# Designing an antibody Fv against YazB

The target is the HTH-type transcriptional regulator YazB, from Bacillales.

Target sequence: MEKFDLAPRIRAFRKLKGYTQTELAEKMGVSVSIIGAIERGTRHADAKTLNRIAEVLGLDPDEIGTPGSARKEWNS

Starting Fv, with VH and VL each numbered sequentially: VH: QVQLQQSGAELVKPGASVKLSCKASGYTFTSRAMNWVRQRPEQGLEWIGWIYPNSGSTQYNEKFKGKATLTTDTSSSTAYMQLSRLTSEDSAVYFCARNGFPGGLAYWGQGTLVTVSA VL: DIVMTQSPATLSVTPGDRVSLSCRASQSIRNALHWYQQKSHESPRLLIKYAKMLASGIPSRFSGSGSGSDFTLSINSVEPEDVGVYYCQNDYDKLRTFGAGTKLELK

Predicted structure:
């Protein structure tokens, strides 16, 4: 089973979109430590939180939740 | 290999509707959103919207709300766009396109020409 | 709405030239900018994603730079097959707006 781990995927998209952790946290109304913990995988991001992250970053719903084929295309 | 095969050219009268198709292969159809893009003669590209076949969720460019309706048939791996109340301003090539990862429209259909003529 | 402005509208070049195409957003879109090439009678082709990342299969003579609201596509030595129209696309908000394009043609 091939999955692109969620925590590093969130970090990758944040960086690609050009946000710092602080900027993402500000837009979400949370502390930067919460964003950092989510990106390190030490804090669970439930579906509501993931949807809010995608909304702030301007991502389509499939961009966060598409593990296997996303890995292949990311390296292309 | 990802392929998007679009339906053939359409010649229609003003006021009519047309339904364009985009058959996908080479990936799990329900896992990725399908985008639609208009290109009018000698003009640039305009993003129309996307539909996510997994949930039926859509996002439209406000300009195309009421003009375009996006649907899918997951059993045939086909996305559709219906264009309603056609006018000469709707004459264009219409593309379906799918994002690559992590973004950017990496996969395009060949386009469908729609000509609206009295 | 975010407006994407491309300049020049047309650029006439000689093979071997170094060229730069400009794309400006009406507000900051950070790094969320993609570039496409469309040759005559073809579908668009993704060239650059997220301002600077070269898409798969794209020659290294293409490169992207910029962030925020000012972006540049560069071709360090134009080849005859590079003739076509180049579009930038905003991917910062949910509207995915395109610029009007820059036509690259041979002198």
């Amino acid at each position: 089973m091939e999955k692109f781990d969620l925590a590093p995927r969130i970090r990758a998209f944040r960086k690609l979109k050009g946000y710092t952790q602080t900027e993402l946290a500000e837009k979400m109304g949370v502390s930067v430590s919460i964003i950092g913990a989510i990106e390190r995988g030490t804090r669970h991001a439930d579906a509501k939180t993931l949807n809010r992250i995608a909304e702030v970053l301007g991502l389509d719903p499939d961009e966060i939740g598409t593990p296997g084929s996303a890995r292949k295309e990311w390296n292309s | 290999q990802v392929q998007l095969q679009q339906s053939g050219a359409e010649l229609v009268k003003p006021g009519a509707s047309v339904k364009l198709s985009c058959k996908a292969s080479g990936y799990t159809f329900t896992s990725r959103a399908m985008n639609w893009v208009r290109q009018r003669p000698e003009q640039g590209l305009e993003w129309i919207g996307w539909i996510y076949p997994n949930s039926g969720s859509t996002q439209y460019n406000e300009k195309f709300k009421g003009k375009a309706t996006l649907t899918t048939d997951t059993s045939s791996s086909t996305a559709y766009m219906q264009l309603s109340r056609l006018t000469s301003e709707d004459s264009a090539v219409y593309f379906c396109a799918r994002n690559g990862f992590p973004g950017g429209l990496a996969y395009w259909g060949q386009g469908t020409l729609v000509t609206v003529s009295a | 709405d975010i407006v994407m402005t491309q300049s020049p509208a047309t650029l006439s070049v000689t093979p071997g030239d170094r060229v730069s195409l400009s794309c400006r957003a009406s507000q900051s879109i950070r790094n969320a900018l993609h570039w496409y090439q469309q040759k005559s009678h073809e579908s668009p082709r993704l060239l650059i994603k997220y301002a600077k990342m070269l898409a798969s299969g794209i020659p290294s003579r293409f490169s992207g730079s910029g962030s925020g609201s000012d972006f540049t596509l560069s071709i360090n030595s134009v080849e005859p097959e590079d003739v076509g129209v180049y579009y930038c696309q905003n991917d910062y908000d949910k509207l995915r707006t395109f610029g009007a394009g820059t036509k690259l043609e041979l002198k």

All structures and effects on binding described here are computed predictions, not measurements.

## 1. VL position 91

VL Asp91 forms a salt bridge and a backbone hydrogen bond with target Lys17. What happens if we reverse its charge, changing aspartate 91 to arginine?

Prediction: The change is predicted to be helpful, and this variant becomes the template, the design on which further changes are made. VL Arg91 keeps the backbone bond, forms salt bridges with target Asp60 and Glu63, and hydrogen-bonds to the backbone of target Gly58. Reaching this acidic patch probably outweighs placing a positive charge beside the lysine.

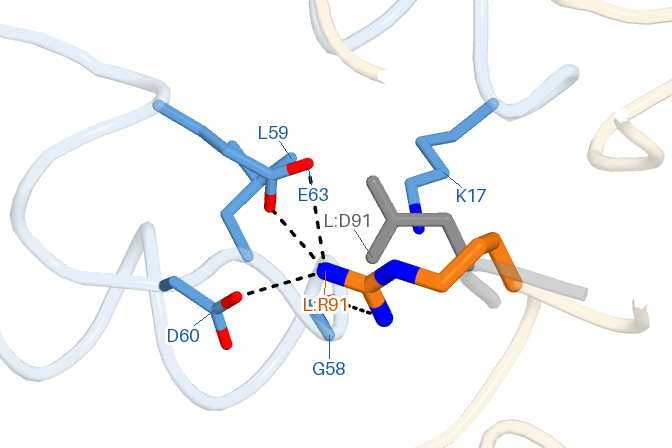
VL aspartate 91 to arginine, with the old side chain gray, the new one orange, and target Lys17, Gly58, Asp60 and Glu63 blue. The close-ups each come from a single predicted structure, whose polar contacts are dashed; the text follows the consensus of the predictions, so the two can differ.

## 2. VL position 50

VL Tyr50 lies against target Leu16 and Lys17. What follows from changing tyrosine 50 to methionine?

Prediction: This is predicted to be harmful, so the template stays. Methionine retains contact with target Leu16 but loses Lys17, suggesting that a slender chain covers this surface less well than a broad ring.

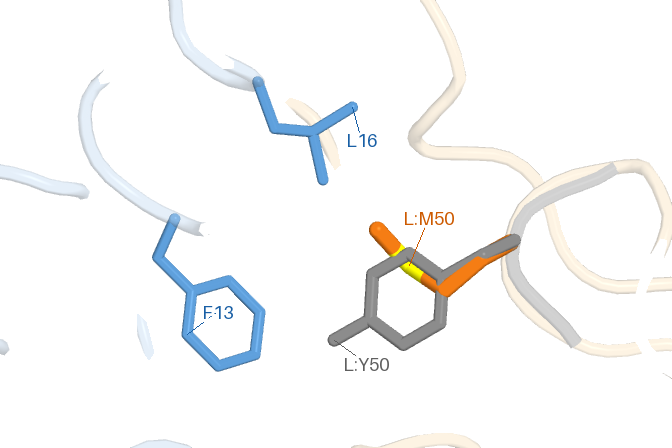
VL tyrosine 50 to methionine near target Phe13 and Leu16, with the template overlaid on the new pose.

## 3. VH position 54

VH Asn54, in CDR-H2, has no consistent contact with the target. How does changing asparagine 54 to phenylalanine affect the design?

Prediction: A helpful effect is predicted, and the change joins the template. The ring rests on target Thr66 and Pro67, and VH Ser31 also engages that threonine, although VL Arg91 loses hydrogen bonds in this model. Covering additional nonpolar surface is the likely benefit.

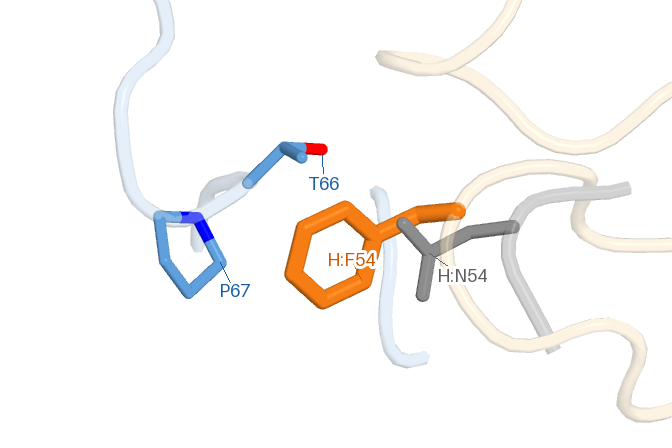
VH asparagine 54 to phenylalanine, beside target Thr66 and Pro67.

## 4. VL position 93

VL Asp93, in CDR-L3, has no regular partner on the target. What would you expect from changing aspartate 93 to threonine?

Prediction: The change is predicted to be harmful and is set aside. Threonine finds no partner either. Elsewhere, VH Ser31 lets go of target Thr66 while VL Arg30 gains packing, and these mixed shifts do not clearly explain the result.

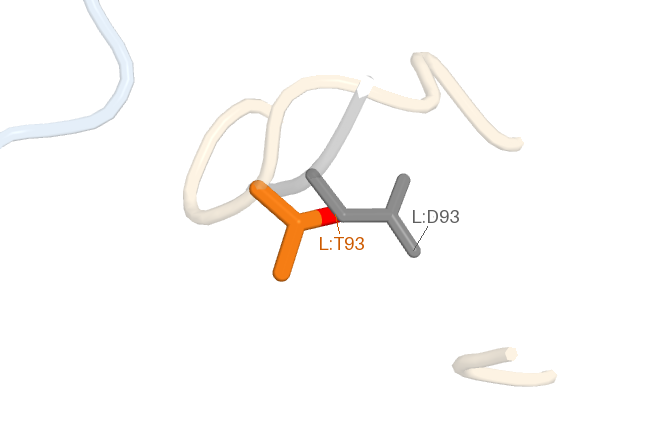
VL aspartate 93 to threonine, with no target residue near enough to show.

## 5. VH positions 30 and 104

VH Thr30 only grazes target Thr66, as VH Gly104 does target Glu63. What if we change threonine 30 to isoleucine and glycine 104 to methionine?

Prediction: Together they are predicted to be harmful, and neither is kept. Isoleucine remains at the fringe, methionine makes no lasting contact, and nearby residues lose packing while hydrogen bonds appear elsewhere. The added bulk may disturb the loops, but we cannot tell which change is responsible.

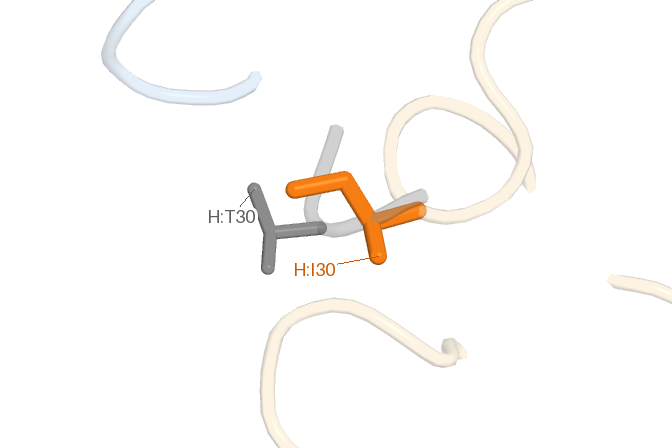
VH threonine 30 to isoleucine, with no target residue within drawing range.

## 6. VH positions 99 and 100, VL positions 31 and 93

VH Asn99 hydrogen-bonds to target Asp60 and leans on Glu63, while VH Gly100 skims target Ser76. VL Asn31 bonds to the backbone of target Leu16, and VL Asp93 has no partner. What comes of changing VH asparagine 99 to glutamine, VH glycine 100 to serine, VL asparagine 31 to leucine and VL aspartate 93 to threonine?

Prediction: The combination is predicted to be helpful, and all four enter the template. VH Gln99 hydrogen-bonds to target Asp60 and Glu63, plausibly thanks to its longer reach, and VH Ser100 meets target Asn75. VL Leu31 covers target Gly18 and makes a backbone-to-backbone bond with target Lys17. No single change can take the credit, and the threonine, unfavorable alone, may simply be a passenger.

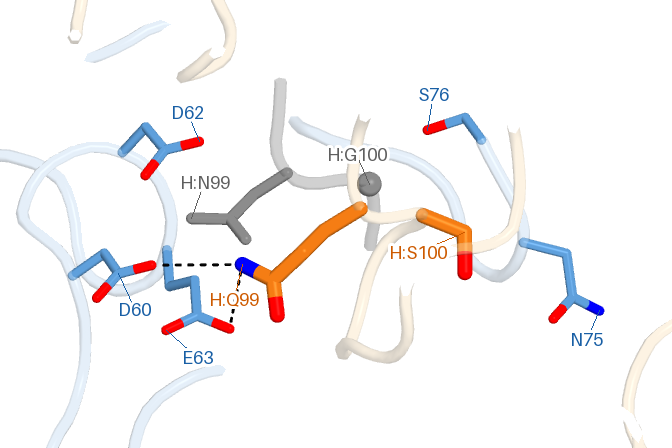
VH asparagine 99 to glutamine and glycine 100 to serine, with target Asp60, Glu63, Asn75 and Ser76.

## 7. VH positions 33, 52 and 100, VL position 50

VH Ala33 bonds through its backbone to target Asp62, and VH Tyr52 rests on target Pro61 and Asp62. VH Ser100 touches target Asn75, and VL Tyr50 covers target Leu16 and Lys17. How does the design respond to changing VH alanine 33 to tyrosine, VH tyrosine 52 to methionine, VH serine 100 to tyrosine and VL tyrosine 50 to lysine?

Prediction: This set is predicted to be very harmful, leaving the template as it is. The variant cannot be placed reliably on the target, so its contacts are unknown. Removing established rings while adding others at small positions may spoil the fit.

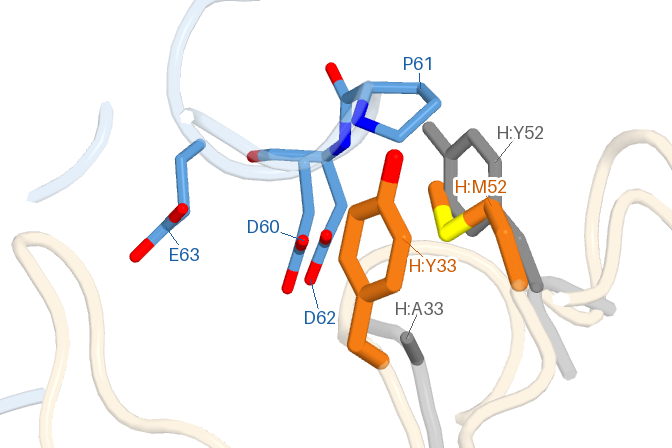
VH alanine 33 to tyrosine and tyrosine 52 to methionine, overlaid on the template's pose near target Asp60 through Glu63.

## 8. VH position 100, VL position 29

VH Ser100 sits against target Asn75, and VL Ile29 just brushes target Lys17. Where does changing serine 100 to aspartate and isoleucine 29 to valine lead?

Prediction: The pair is predicted to be harmful and is dropped. VH Asp100 hydrogen-bonds to target Ser76 and the valine stays marginal, while VH Gln99 loses its bond to target Glu63. An extra negative charge may be unwelcome near an acidic surface, though its effect is not isolated.

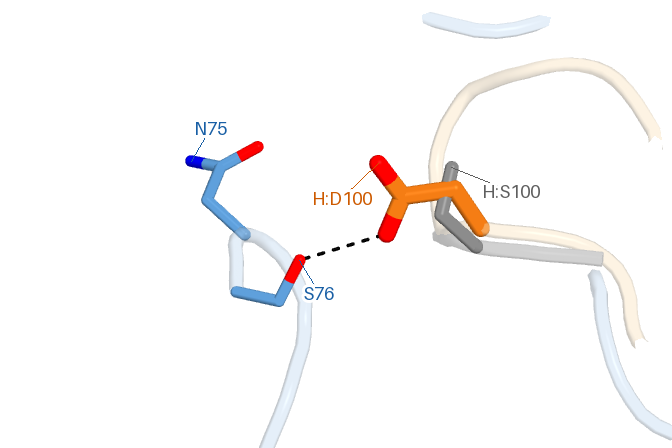
VH serine 100 to aspartate, beside target Asn75 and Ser76.

## 9. VH positions 50, 100 and 103, VL position 56

VH Trp50 lies on target Asp60 and Pro61, hydrogen-bonding to the former, and VH Ser100 contacts target Asn75. VH Gly103 and VL Ser56 scarcely reach target Glu63 and Asn75, respectively. What happens on changing VH tryptophan 50 to tyrosine, VH serine 100 to asparagine, VH glycine 103 to arginine and VL serine 56 to glycine?

Prediction: A strongly harmful effect is predicted, and the template stands. No dependable pose emerges. Arginine might crowd CDR-H3 where glycine fits, but there are no reliable contacts to confirm this.

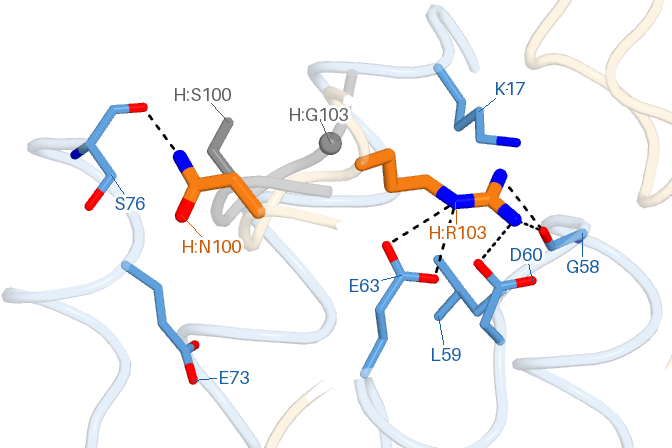
VH glycine 103 to arginine and serine 100 to asparagine, with target residues including Lys17, Asp60, Glu63 and Ser76.

## 10. VH position 101, VL positions 30, 50 and 91

VH Phe101 nestles among target Arg9, Phe13 and Lys72 through Trp74. VL Arg30 pairs with target Glu23, VL Tyr50 covers target Leu16 and Lys17, and VL Arg91 pairs with target Asp60 and Glu63. What do you expect from changing VH phenylalanine 101 to arginine, VL arginine 30 to threonine, VL tyrosine 50 to tryptophan and VL arginine 91 to leucine?

Prediction: These changes are predicted to be severely harmful, and none is retained. The modelled complex is too uncertain to interpret. Giving up central aromatic packing and salt bridges at once is a plausible cause.

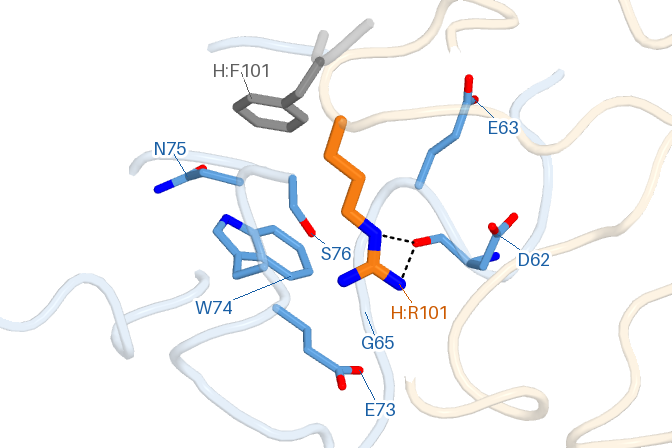
VH phenylalanine 101 to arginine, with target Asp62, Glu63 and Glu73 through Ser76.

## 11. VL positions 29 and 32

VL Ile29 and VL Ala32 make only glancing contact with target Lys17. How does a variant fare that changes isoleucine 29 to leucine and alanine 32 to glycine?

Prediction: The changes are predicted to be very harmful and are discarded. Leucine stays peripheral, glycine has no steady contact, and VH Ser100 parts from target Asn75. Such small differences do not explain so large an effect; perhaps the original residues support the shape of CDR-L1.

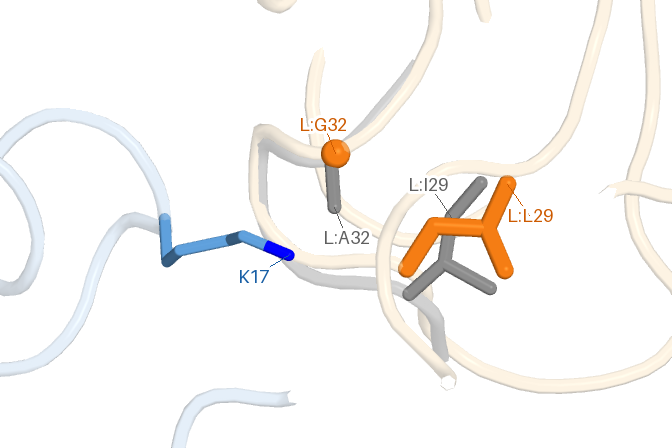
VL isoleucine 29 to leucine and alanine 32 to glycine, near target Lys17.

## 12. VH position 33, VL positions 29, 30 and 92

The backbone of VH Ala33 bonds to target Asp62, and VL Ile29 grazes target Lys17. VL Arg30 engages target Gly18, Tyr19 and Glu23, while VL Tyr92 packs and hydrogen-bonds with target Tyr19. What results from changing VH alanine 33 to methionine, VL isoleucine 29 to lysine, VL arginine 30 to leucine and VL tyrosine 92 to leucine?

Prediction: The net effect is predicted to be harmful, so we keep the template. Methionine adds packing on target Asp60 through Asp62, but neither leucine holds the target, and the new lysine approaches the like charge of target Lys27. The VL losses probably outweigh any gain.

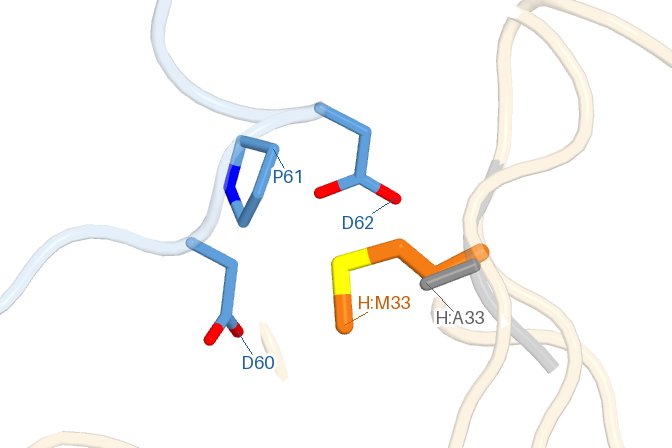
VH alanine 33 to methionine, beside target Asp60, Pro61 and Asp62.

## 13. VH position 33, VL position 94

VH Ala33 makes its backbone hydrogen bond to target Asp62, while VL Lys94 has no settled contact. What if we change alanine 33 to proline and lysine 94 to threonine?

Prediction: This pair is predicted to be helpful and gives the new template. Proline, lacking an amide hydrogen, trades the bond for packing on target Asp62. VL Thr94 hydrogen-bonds to target Asp60, which VH Trp50 releases. A stiffer CDR-H1 or the short, well-placed hydroxyl could account for the gain.

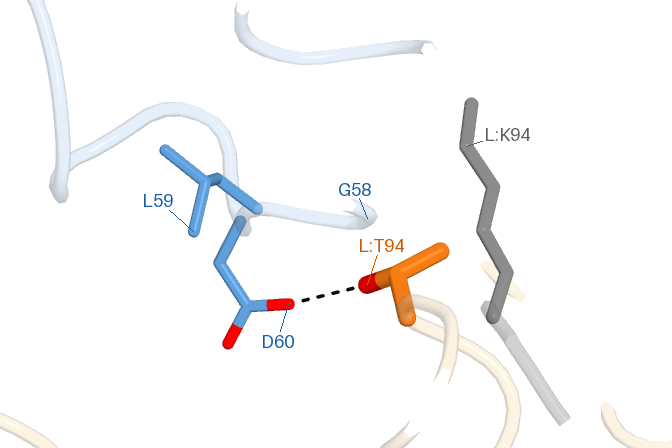
VL lysine 94 to threonine, with target Gly58, Leu59 and Asp60.

## 14. VH position 101, VL positions 30, 91 and 92

VH Phe101 contacts target Arg9, Phe13, Lys72 and Trp74. VL Arg30 pairs with target Glu23, VL Arg91 with target Asp60 and Glu63, and VL Tyr92 bonds to target Lys17 and Tyr19. What is the effect of changing VH phenylalanine 101 to glutamate, VL arginine 30 to valine, VL arginine 91 to histidine and VL tyrosine 92 to glutamine?

Prediction: It is predicted to be highly harmful, and the template is unchanged. The pose shifts, with VH Glu101 forming a salt bridge to target Arg9 in place of the ring's packing. The new VL residues all touch target Lys17, and histidine hydrogen-bonds to target Glu63, but the arginines' salt bridges vanish. The replacement contacts apparently compensate poorly.

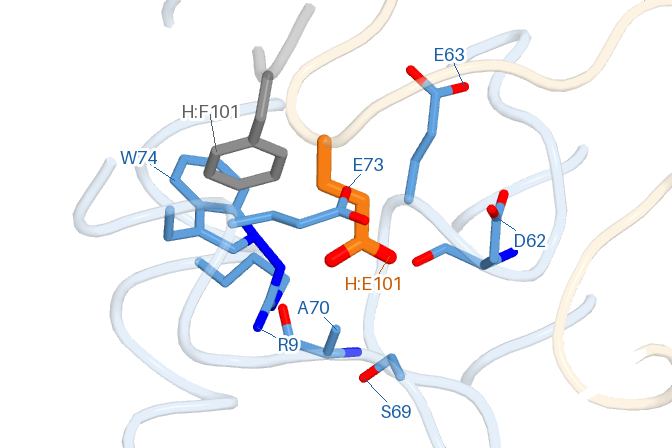
VH phenylalanine 101 to glutamate, with target residues including Arg9, Glu63 and Trp74.

## 15. VL position 50

VL Tyr50 still spans target Leu16 and Lys17. What follows from changing tyrosine 50 to asparagine?

Prediction: This single change is predicted to be very harmful and is not adopted. No trustworthy arrangement of the complex is found. A short polar side chain probably cannot cover the target leucine, which methionine still reaches in variant 2.

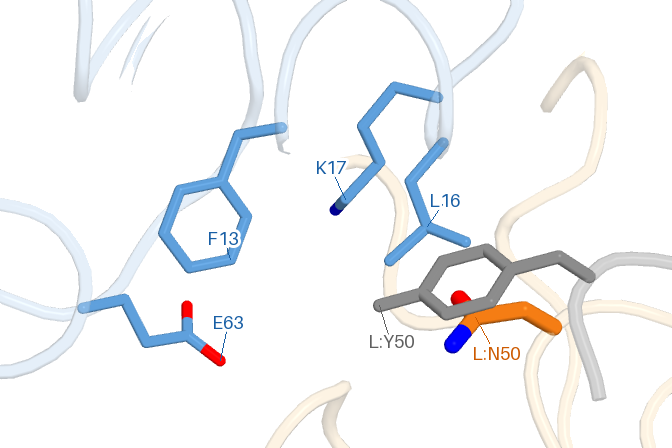
VL tyrosine 50 to asparagine, with target Phe13, Leu16, Lys17 and Glu63.

## 16. VL position 91

VL Arg91 forms salt bridges with target Asp60 and Glu63 while lying near positively charged target Lys17. What happens in this template if we change arginine 91 to aspartate?

Prediction: The reversal is predicted to be harmful, so arginine stays. Aspartate keeps only the backbone bond to target Lys17, and VH Gln99 loses its bond to target Glu63. As in variant 1, the acidic patch seems to matter more than the neighboring lysine.

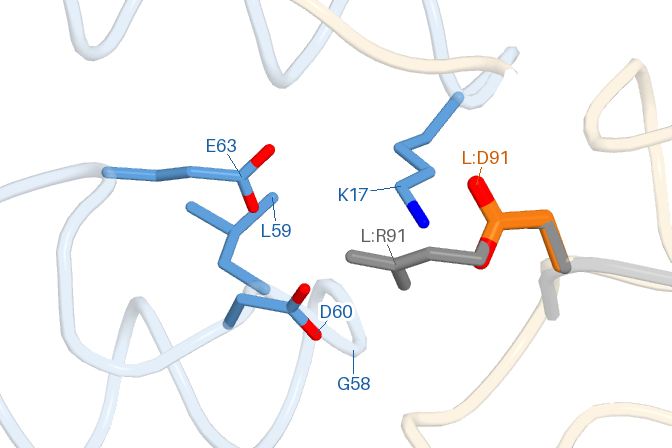
VL arginine 91 to aspartate, with target Lys17, Gly58, Asp60 and Glu63.

## What does YazB want from a binder?

Variant 13 is the best design overall, with a confidently modelled interface and far better predicted binding than the start. It carries the new residues Pro33, Phe54, Gln99 and Ser100 in VH, and Leu31, Arg91, Thr93 and Thr94 in VL.

Final Fv: VH: QVQLQQSGAELVKPGASVKLSCKASGYTFTSRPMNWVRQRPEQGLEWIGWIYPFSGSTQYNEKFKGKATLTTDTSSSTAYMQLSRLTSEDSAVYFCARQSFPGGLAYWGQGTLVTVSA VL: DIVMTQSPATLSVTPGDRVSLSCRASQSIRLALHWYQQKSHESPRLLIKYAKMLASGIPSRFSGSGSGSDFTLSINSVEPEDVGVYYCQNRYTTLRTFGAGTKLELK

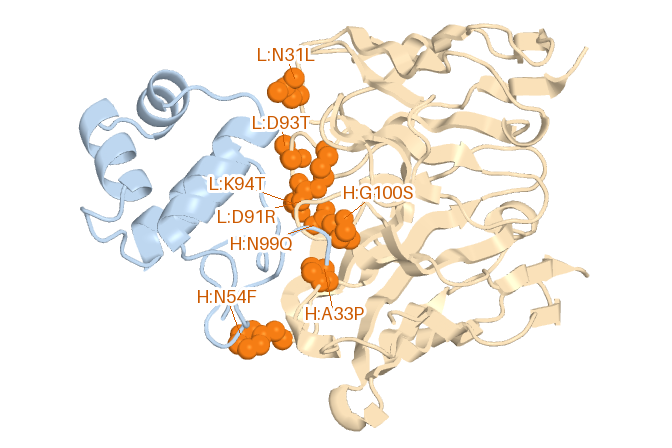
The final complex, with the target pale blue, the binder pale orange and the changed side chains as orange spheres.

The predictions favor positive charge and hydrogen-bond donors facing target Asp60 and Glu63. VL Arg91 has the clearest support, having been tested in both directions. VL Arg96, VL Thr94 and VH Gln99 join it at that patch.

They also favor aromatic rings on the target's nonpolar surfaces: VL Tyr50 over target Leu16 and Lys17, and VH Phe54 on target Pro67, each supported by single changes. VH Trp50 and VH Tyr52 cover target Pro61, VH Phe101 and VH Pro102 meet target Phe13 and Trp74, and VL Arg30 and VL Tyr92 hold the region around target Tyr19 and Glu23. Those roles rest on modelled contacts and, at most, combined changes.

The predictions argue against an acid at VL 91 and against a smaller, nonaromatic residue at VL 50. Less specifically, they disfavor combinations that put charge at VH 101, remove VL Arg30, enlarge VH Gly103 or VH Gly104, or alter VL Ile29 and VL Ala32, which may matter despite hardly touching the target.